An aspartate on a helix near the C terminus of the target, an acyl-CoA thioesterase, was the most distinctive residue of this site: in the starting design, a 64-residue minibinder, it faced a tryptophan, a serine, a phenylalanine and a like-charged glutamate. All structures and binding changes described here were predicted by computation, not observed in an experiment.

Target sequence: MGGFGPVPELDPRRRPRHHTGPAAAGPLGSRPVTAHRTTIRVRFYELDPYNHVNHSVYVSYFESARVELLAEAGYSLASMRANGRSIVVSEIQTKFHASAEELDELTIETEVLEFKRVTTTWRQRILRGDDLICSQDLRAALIDERGRPVRFDDAMLDALSIYAAAPSDPEPT

Starting binder: SGMKAYLIRWKDKEYVLAVWESEEDAPDGYKYFIVLRDADGNVLRYRLTEEEFEKFVKSIEVLQ

Computed backbone of the complex, before any changes:
């Protein structure tokens, strides 16, 4: 009864229906692409008096991107709140590599590195073309209306799985 | 338990594998979930028993 053969239901051509696929594969070739992407253009009122994007604005861009990711996965902030759930950040590390200026077009990439019982680890970066502007790692928790940690259910894990990424080497310095 | 992801090779193709064990009751015994995403963005989803999951793990090469 060895049982070492492949499992029949693991045939790749027998899969559940999936929503529309991500952007076309780029020059990455063989490495899968899982990051959520969104684009934002810097506005004049996001600049400090010295014509640089204020550091707190980058953190807001990252939050907006996470909110967009969650909404696209079926977990808008409004729907989560209606279900007695919210997400809070417990730890954040933001690195500022270069300044952005008015009218720069920025791409915000977001991946989910790990879900633990009640916490998640997220990795984000902001790019101007190929230039790294800002990067961020953060830990967040799912909480109920009393502020107590709650576990991710299977539906949420499945919905977010398309943004899951294998751990990678540390960020460039 | 939570979700973890790995870069793997399976049937001569690379995937990001996301894996977790159900926190909910699994009366049919299908308590493992796997999701495979390839470079083109195709997604394969499976629910596995413990025995099936063990066989799947033996059939893959973890790259990362």

That aspartate, D154, accepted hydrogen bonds from binder W20 and S22. Nearby, binder E23 formed a salt bridge with target R151, as did binder R45 with target D158. Binder M3 paired backbone to backbone with target F115, while binder A5 rested against target A164 and A165. Each variant was made from the current lead, initially this design, and compared with it. Mutations always refer to the binder.

For S1E, S22H and K58R, the predicted binding outlook was strongly negative. No reliable pose emerged. Histidine may have been too bulky to reproduce the hydrogen bond from S22 to target D154, but its effect could not be separated from those of the more peripheral mutations.

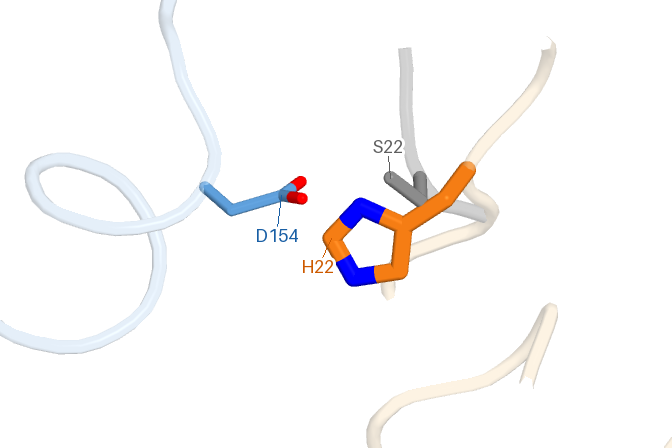
S22H is overlaid on the earlier pose beside target D154, with the old side chain gray, the new one orange and the target blue. In every panel, a dashed line is a polar contact in that particular model; only those that persist from model to model count as bonds in the text.

With R45K and K55E, the binder was predicted to grip the target far worse. R45 had lain against target P16 while pairing with D158, and K55 had only grazed target F4 and G5. Lysine keeps arginine's charge but lacks its broad guanidinium group; without a trustworthy pose, whether that mattered was unclear.

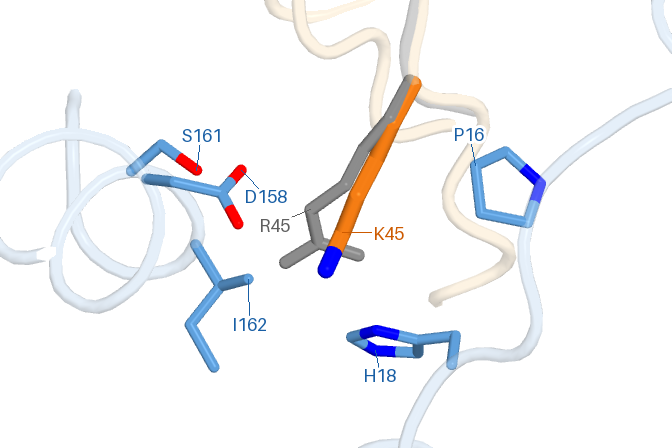
R45K is shown with target P16, H18 and D158.

The variant carrying D12N and R45K came out much looser than the current lead in the prediction. D12 had made no lasting contact, and the new complex could not be placed confidently. Suspicion therefore fell on R45K, at least among these neighbouring residues.

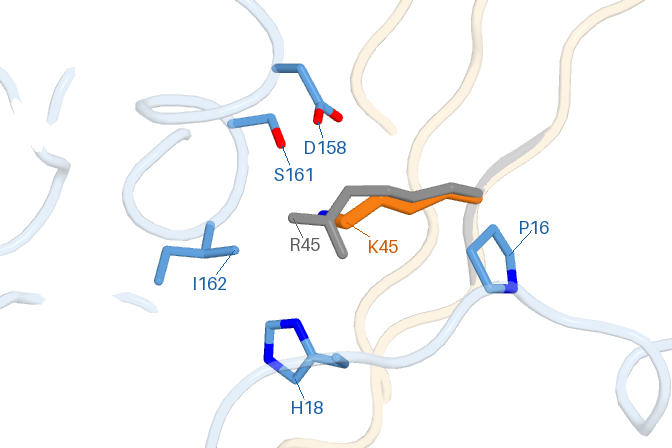
R45K is shown near target D158, S161 and I162.

The sequence containing A5E, S22L and E52I was modelled as binding far more loosely. It had no dependable pose. Glutamate put a charge where A5 had met target alanines, and leucine lacked the hydroxyl that S22 had offered target D154. Either could have been costly, whereas E52 had merely brushed target E9.

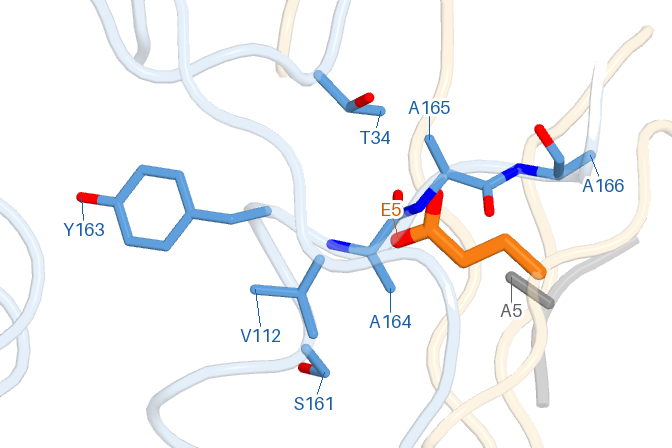
A5E is shown among target residues including A164, A165 and A166.

In terms of predicted binding, R37H with K58N was a large step backward. R37 had touched target P22 and hydrogen-bonded to the backbone of target V33, while K58 had no steady partner. The shorter histidine plausibly could not reach that backbone, although the pose was too uncertain to tell.

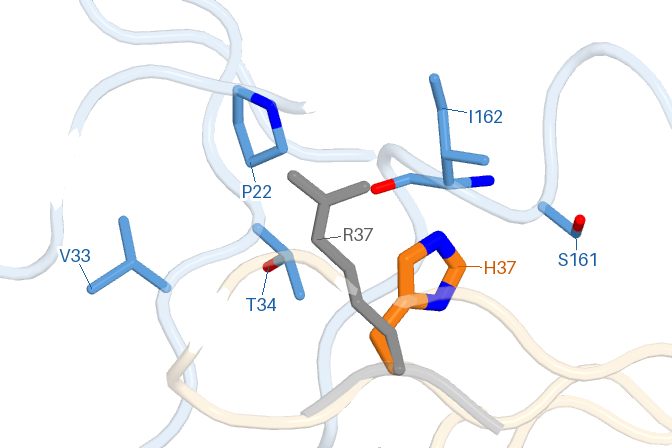
R37H is shown with target P22, V33 and T34.

As a result of F33R, R45K and K55E, predicted affinity was gained, and this variant became the current lead. F33 had packed against target D154, which R33 only skimmed. K45 kept the salt bridge to target D158 without the P16 contact, and E55 had no steady partner. The pose shifted: binder E14 and A39 met target L28, and binder E23 gained a backbone hydrogen bond to D154, while binder V16 and Q64 let go of target P32 and R31, respectively.

Only F33R distinguished this variant from the poorly rated R45K and K55E pair, so it made the difference in that background. A positive charge near target D154 probably suited this acidic surface, even without a salt bridge.

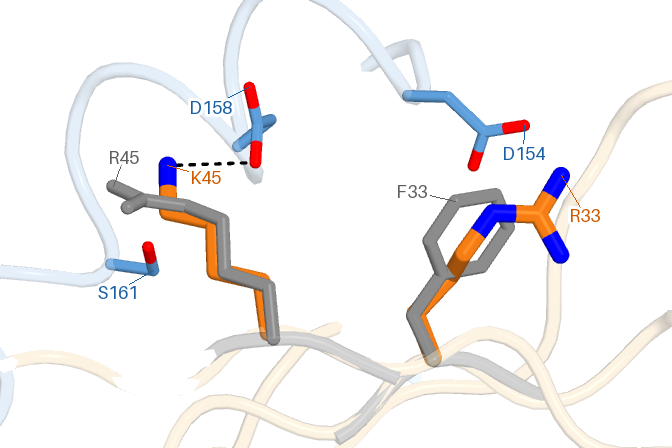
R45K and F33R are shown with target D154, D158 and S161.

For L63F and Q64H, the computed outlook was roughly neutral, and neither was kept. Position 63 made no steady contact before or after, and histidine lost the hydrogen bond from Q64 to the backbone of target P167. The binder also traded packing at target L28 for P32, which may have helped balance the loss.

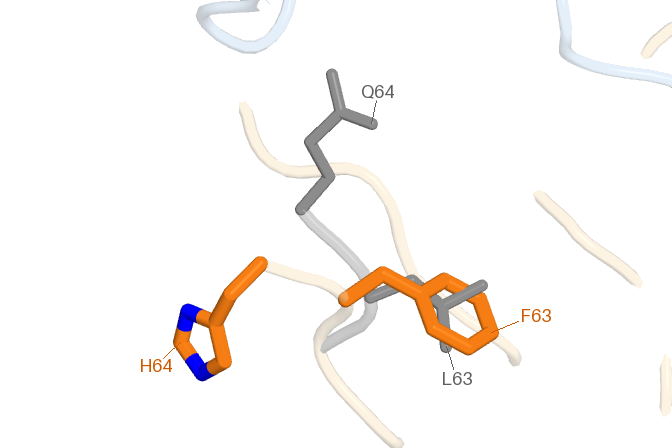
Q64H and L63F are shown, with no target residue close enough to draw.

With D12N and T49S, the binder was expected to grip about as well as before, and the current lead stayed. The pose moved, but neither position engaged the target in either form, consistent with mild changes outside the interface.

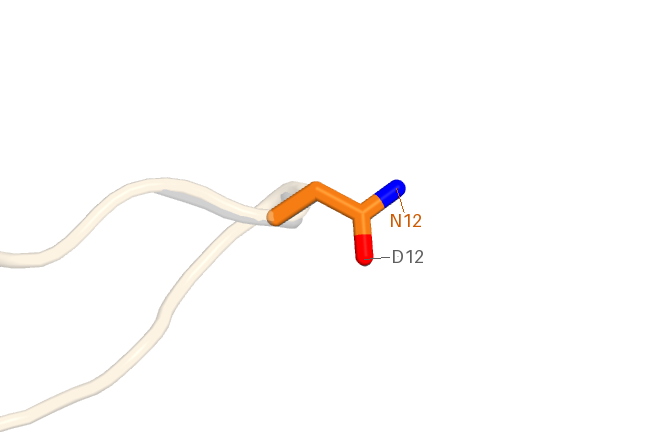
D12N is shown without any nearby target residue.

The combination of S1D, R9M and V35I was predicted to be much looser than the current lead. It yielded no convincing complex. S1 and R9 had made only glancing contacts, whereas V35 had sat against target S161. Isoleucine's extra carbon might have crowded that spot, but the other mutations also made the binder more negative.

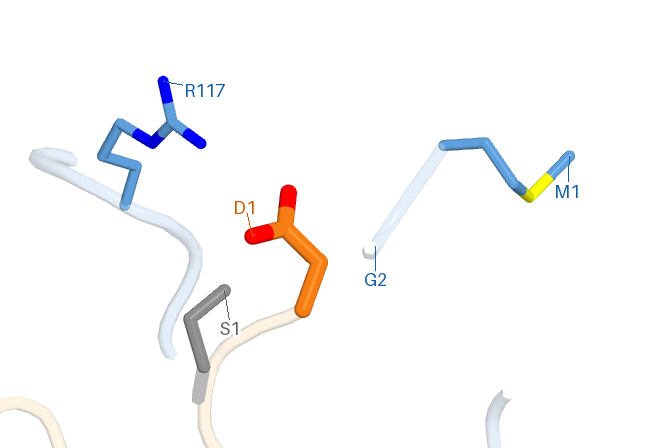
S1D is shown with target M1, G2 and R117.

The sequence containing F53P and V62E bound far more loosely in the model. Its placement was unresolved. F53 had no steady target contact, but proline could have disrupted its helix, and glutamate introduced a charge where V62 had made nonpolar contact with target L10.

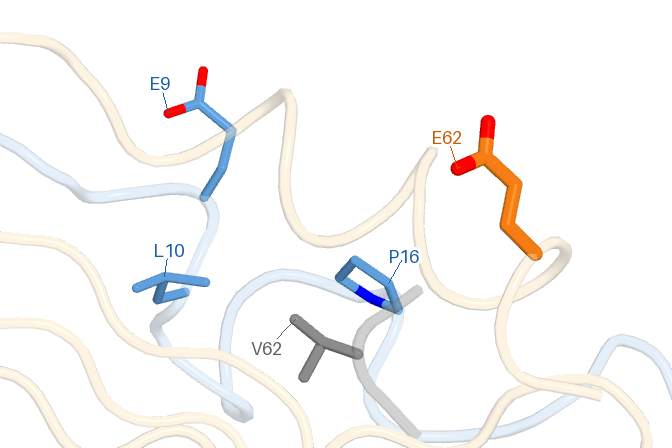
V62E is shown near target E9, L10 and P16.

For computed binding, Y6D with L7I was a major setback. Y6 had leaned on target L10 and L7 on target L28, and no credible pose replaced that arrangement. Exchanging an aromatic ring for a small acid seemed the harsher change, though isoleucine's different branching could also have mattered.

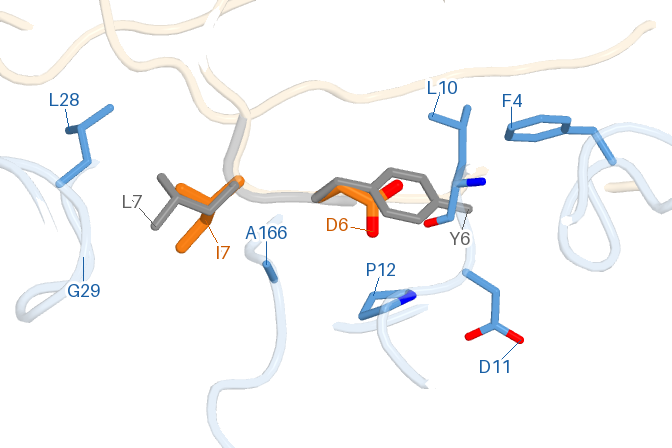
Y6D and L7I are shown with target residues including L10 and L28.

Following Y6K, E21V and F53R, much predicted affinity was lost. The binder found no well-defined position. A charged residue again replaced the tyrosine that had met target L10, suggesting that the ring was useful, but arginine at position 53 might equally have unsettled the fold. E21 had scarcely reached target P6.

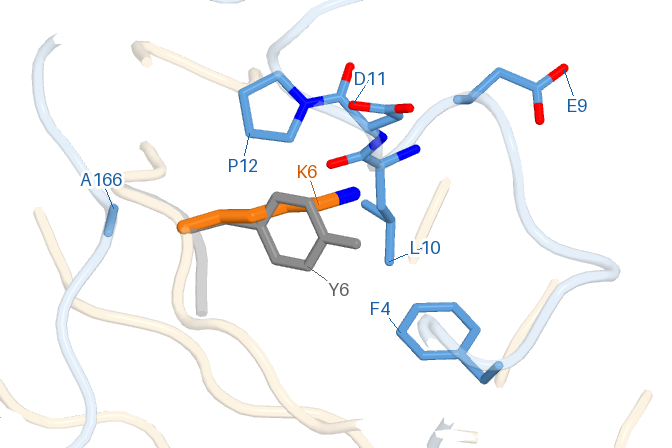
Y6K is shown near target F4, E9 and L10.

The modelled outlook for S1M and K45F was strongly unfavourable. The pose was uncertain, but phenylalanine could not have preserved the salt bridge from K45 to target D158. Since S1 had only brushed the target, that missing charge was the likelier cause.

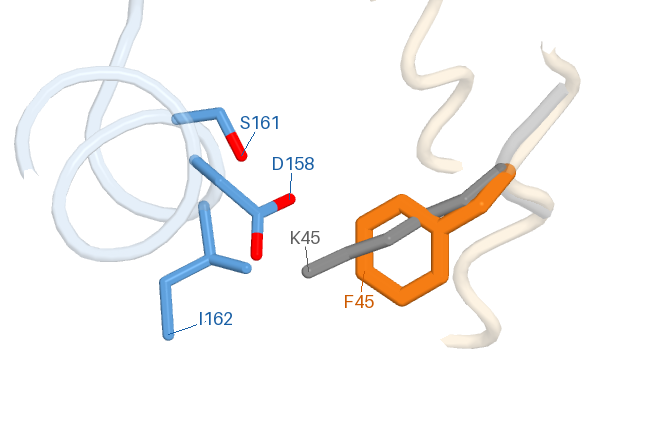
K45F is shown with target D158, S161 and I162.

With P27K and T49S, the binder was predicted to grip far better, and it became the current lead. Neither position contacted the target steadily, before or after. In the shifted pose, binder V16 regained target P32 and binder R33 settled against target D154. However, binder D25 also approached that like charge, and the E14 and A39 contacts with target L28 disappeared, along with binder E23's backbone hydrogen bond.

These contacts did not readily explain so large a gain. T49S had appeared earlier in a neutral variant, which pointed toward P27K, perhaps acting through the shape of the binder's first helix, but it was never tested alone.

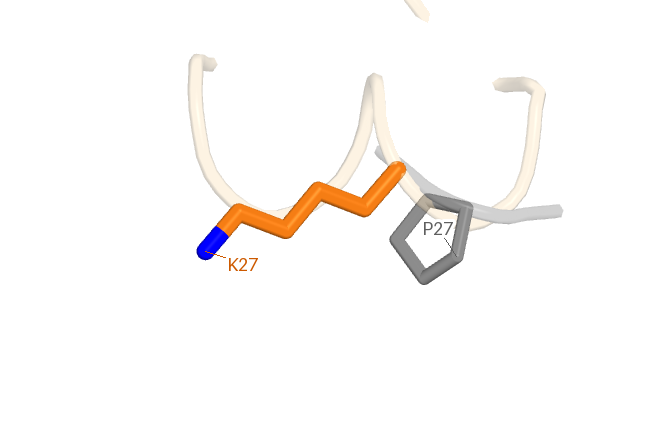
P27K is shown, with no target residue within drawing range.

The variant with V16I, D25Q and R37N was computed to be far looser than the current lead. No reliable pose remained. Removing the charge of D25 near target D154 looked reasonable, but any benefit was apparently outweighed. V16 had fitted against target P32 and T34, and asparagine was probably too short to replace R37 at the target V33 backbone.

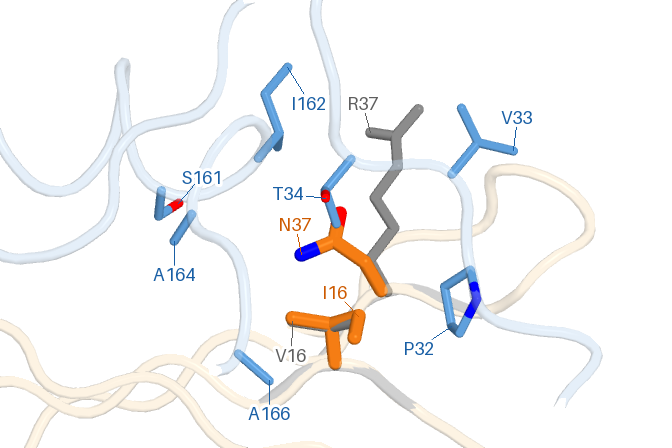
V16I and R37N are shown with target P32, V33 and T34.

The sequence containing A5M and L7D was predicted to bind much more weakly. Methionine kept alanine's contacts and added target L113 and A166, but aspartate gave up leucine's packing against target R31 and P32. As the binder shifted, its V16 also left P32 and its W20 left target S161. The added contacts evidently did not compensate.

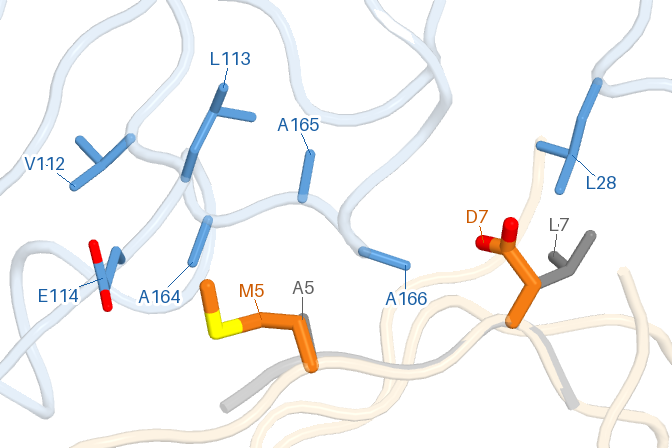
A5M and L7D are shown with target residues including L113, A164 and A166.

In predicted binding, K11N, S22A and I34Y together were a long step backward. Alanine lost the hydrogen bond from S22 to target D154, and binder R33 no longer packed there. N11 only grazed target R15, and position 34 still lacked a steady contact. Weaker engagement of D154 was a plausible cause, although tyrosine might have altered the binder's own packing.

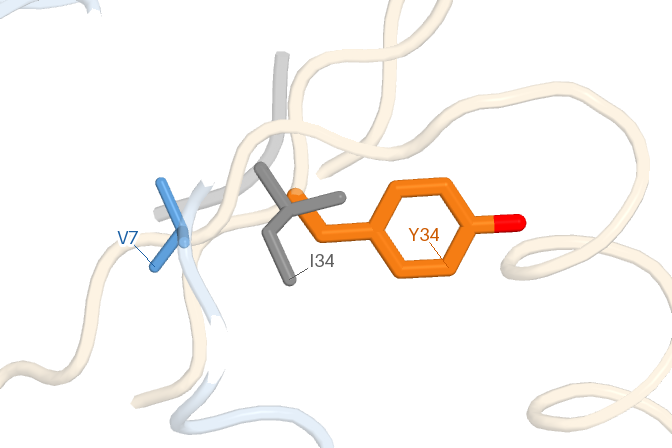
I34Y is shown with target V7.

The best design overall carried P27K, F33R, R45K, T49S and K55E. It was predicted to bind far better than the starting design, with a confidently modelled interface.

Final binder: SGMKAYLIRWKDKEYVLAVWESEEDAKDGYKYRIVLRDADGNVLKYRLSEEEFEEFVKSIEVLQ

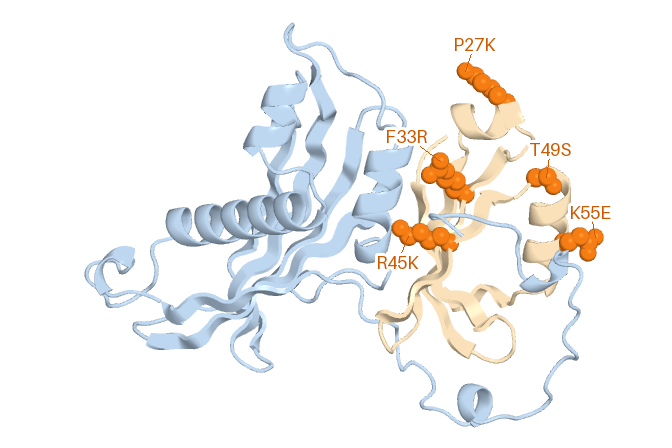
The final complex is shown with the target pale blue, the binder pale orange and the side chains that differ from the start as orange spheres.

Taken together, the predictions favoured a binder that met the target's acidic helix with hydrogen-bond donors and positive charge: W20, a small hydroxyl at position 22 and arginine at 33 around target D154, and a basic residue at 45 for target D158. Lysine served there only alongside R33. Binder E23 supplied the complementary acid for target R151.

Elsewhere, the preferred interface used binder M3 to pair with target F115, compact nonpolar residues at 5 and 35 against target A164 and S161, and aliphatic residues at 7 and 16 against target P32. A long donor at 37 reached the target V33 backbone. Away from the interface, the predictions favoured K27 together with S49.

They disfavoured variants that replaced binder S22, shortened R37, removed the charge at 45, put proline in the second helix, or introduced charges at 5, 6, 7 or 62. Because these mutations always came with others, each warning remained an inference about combinations.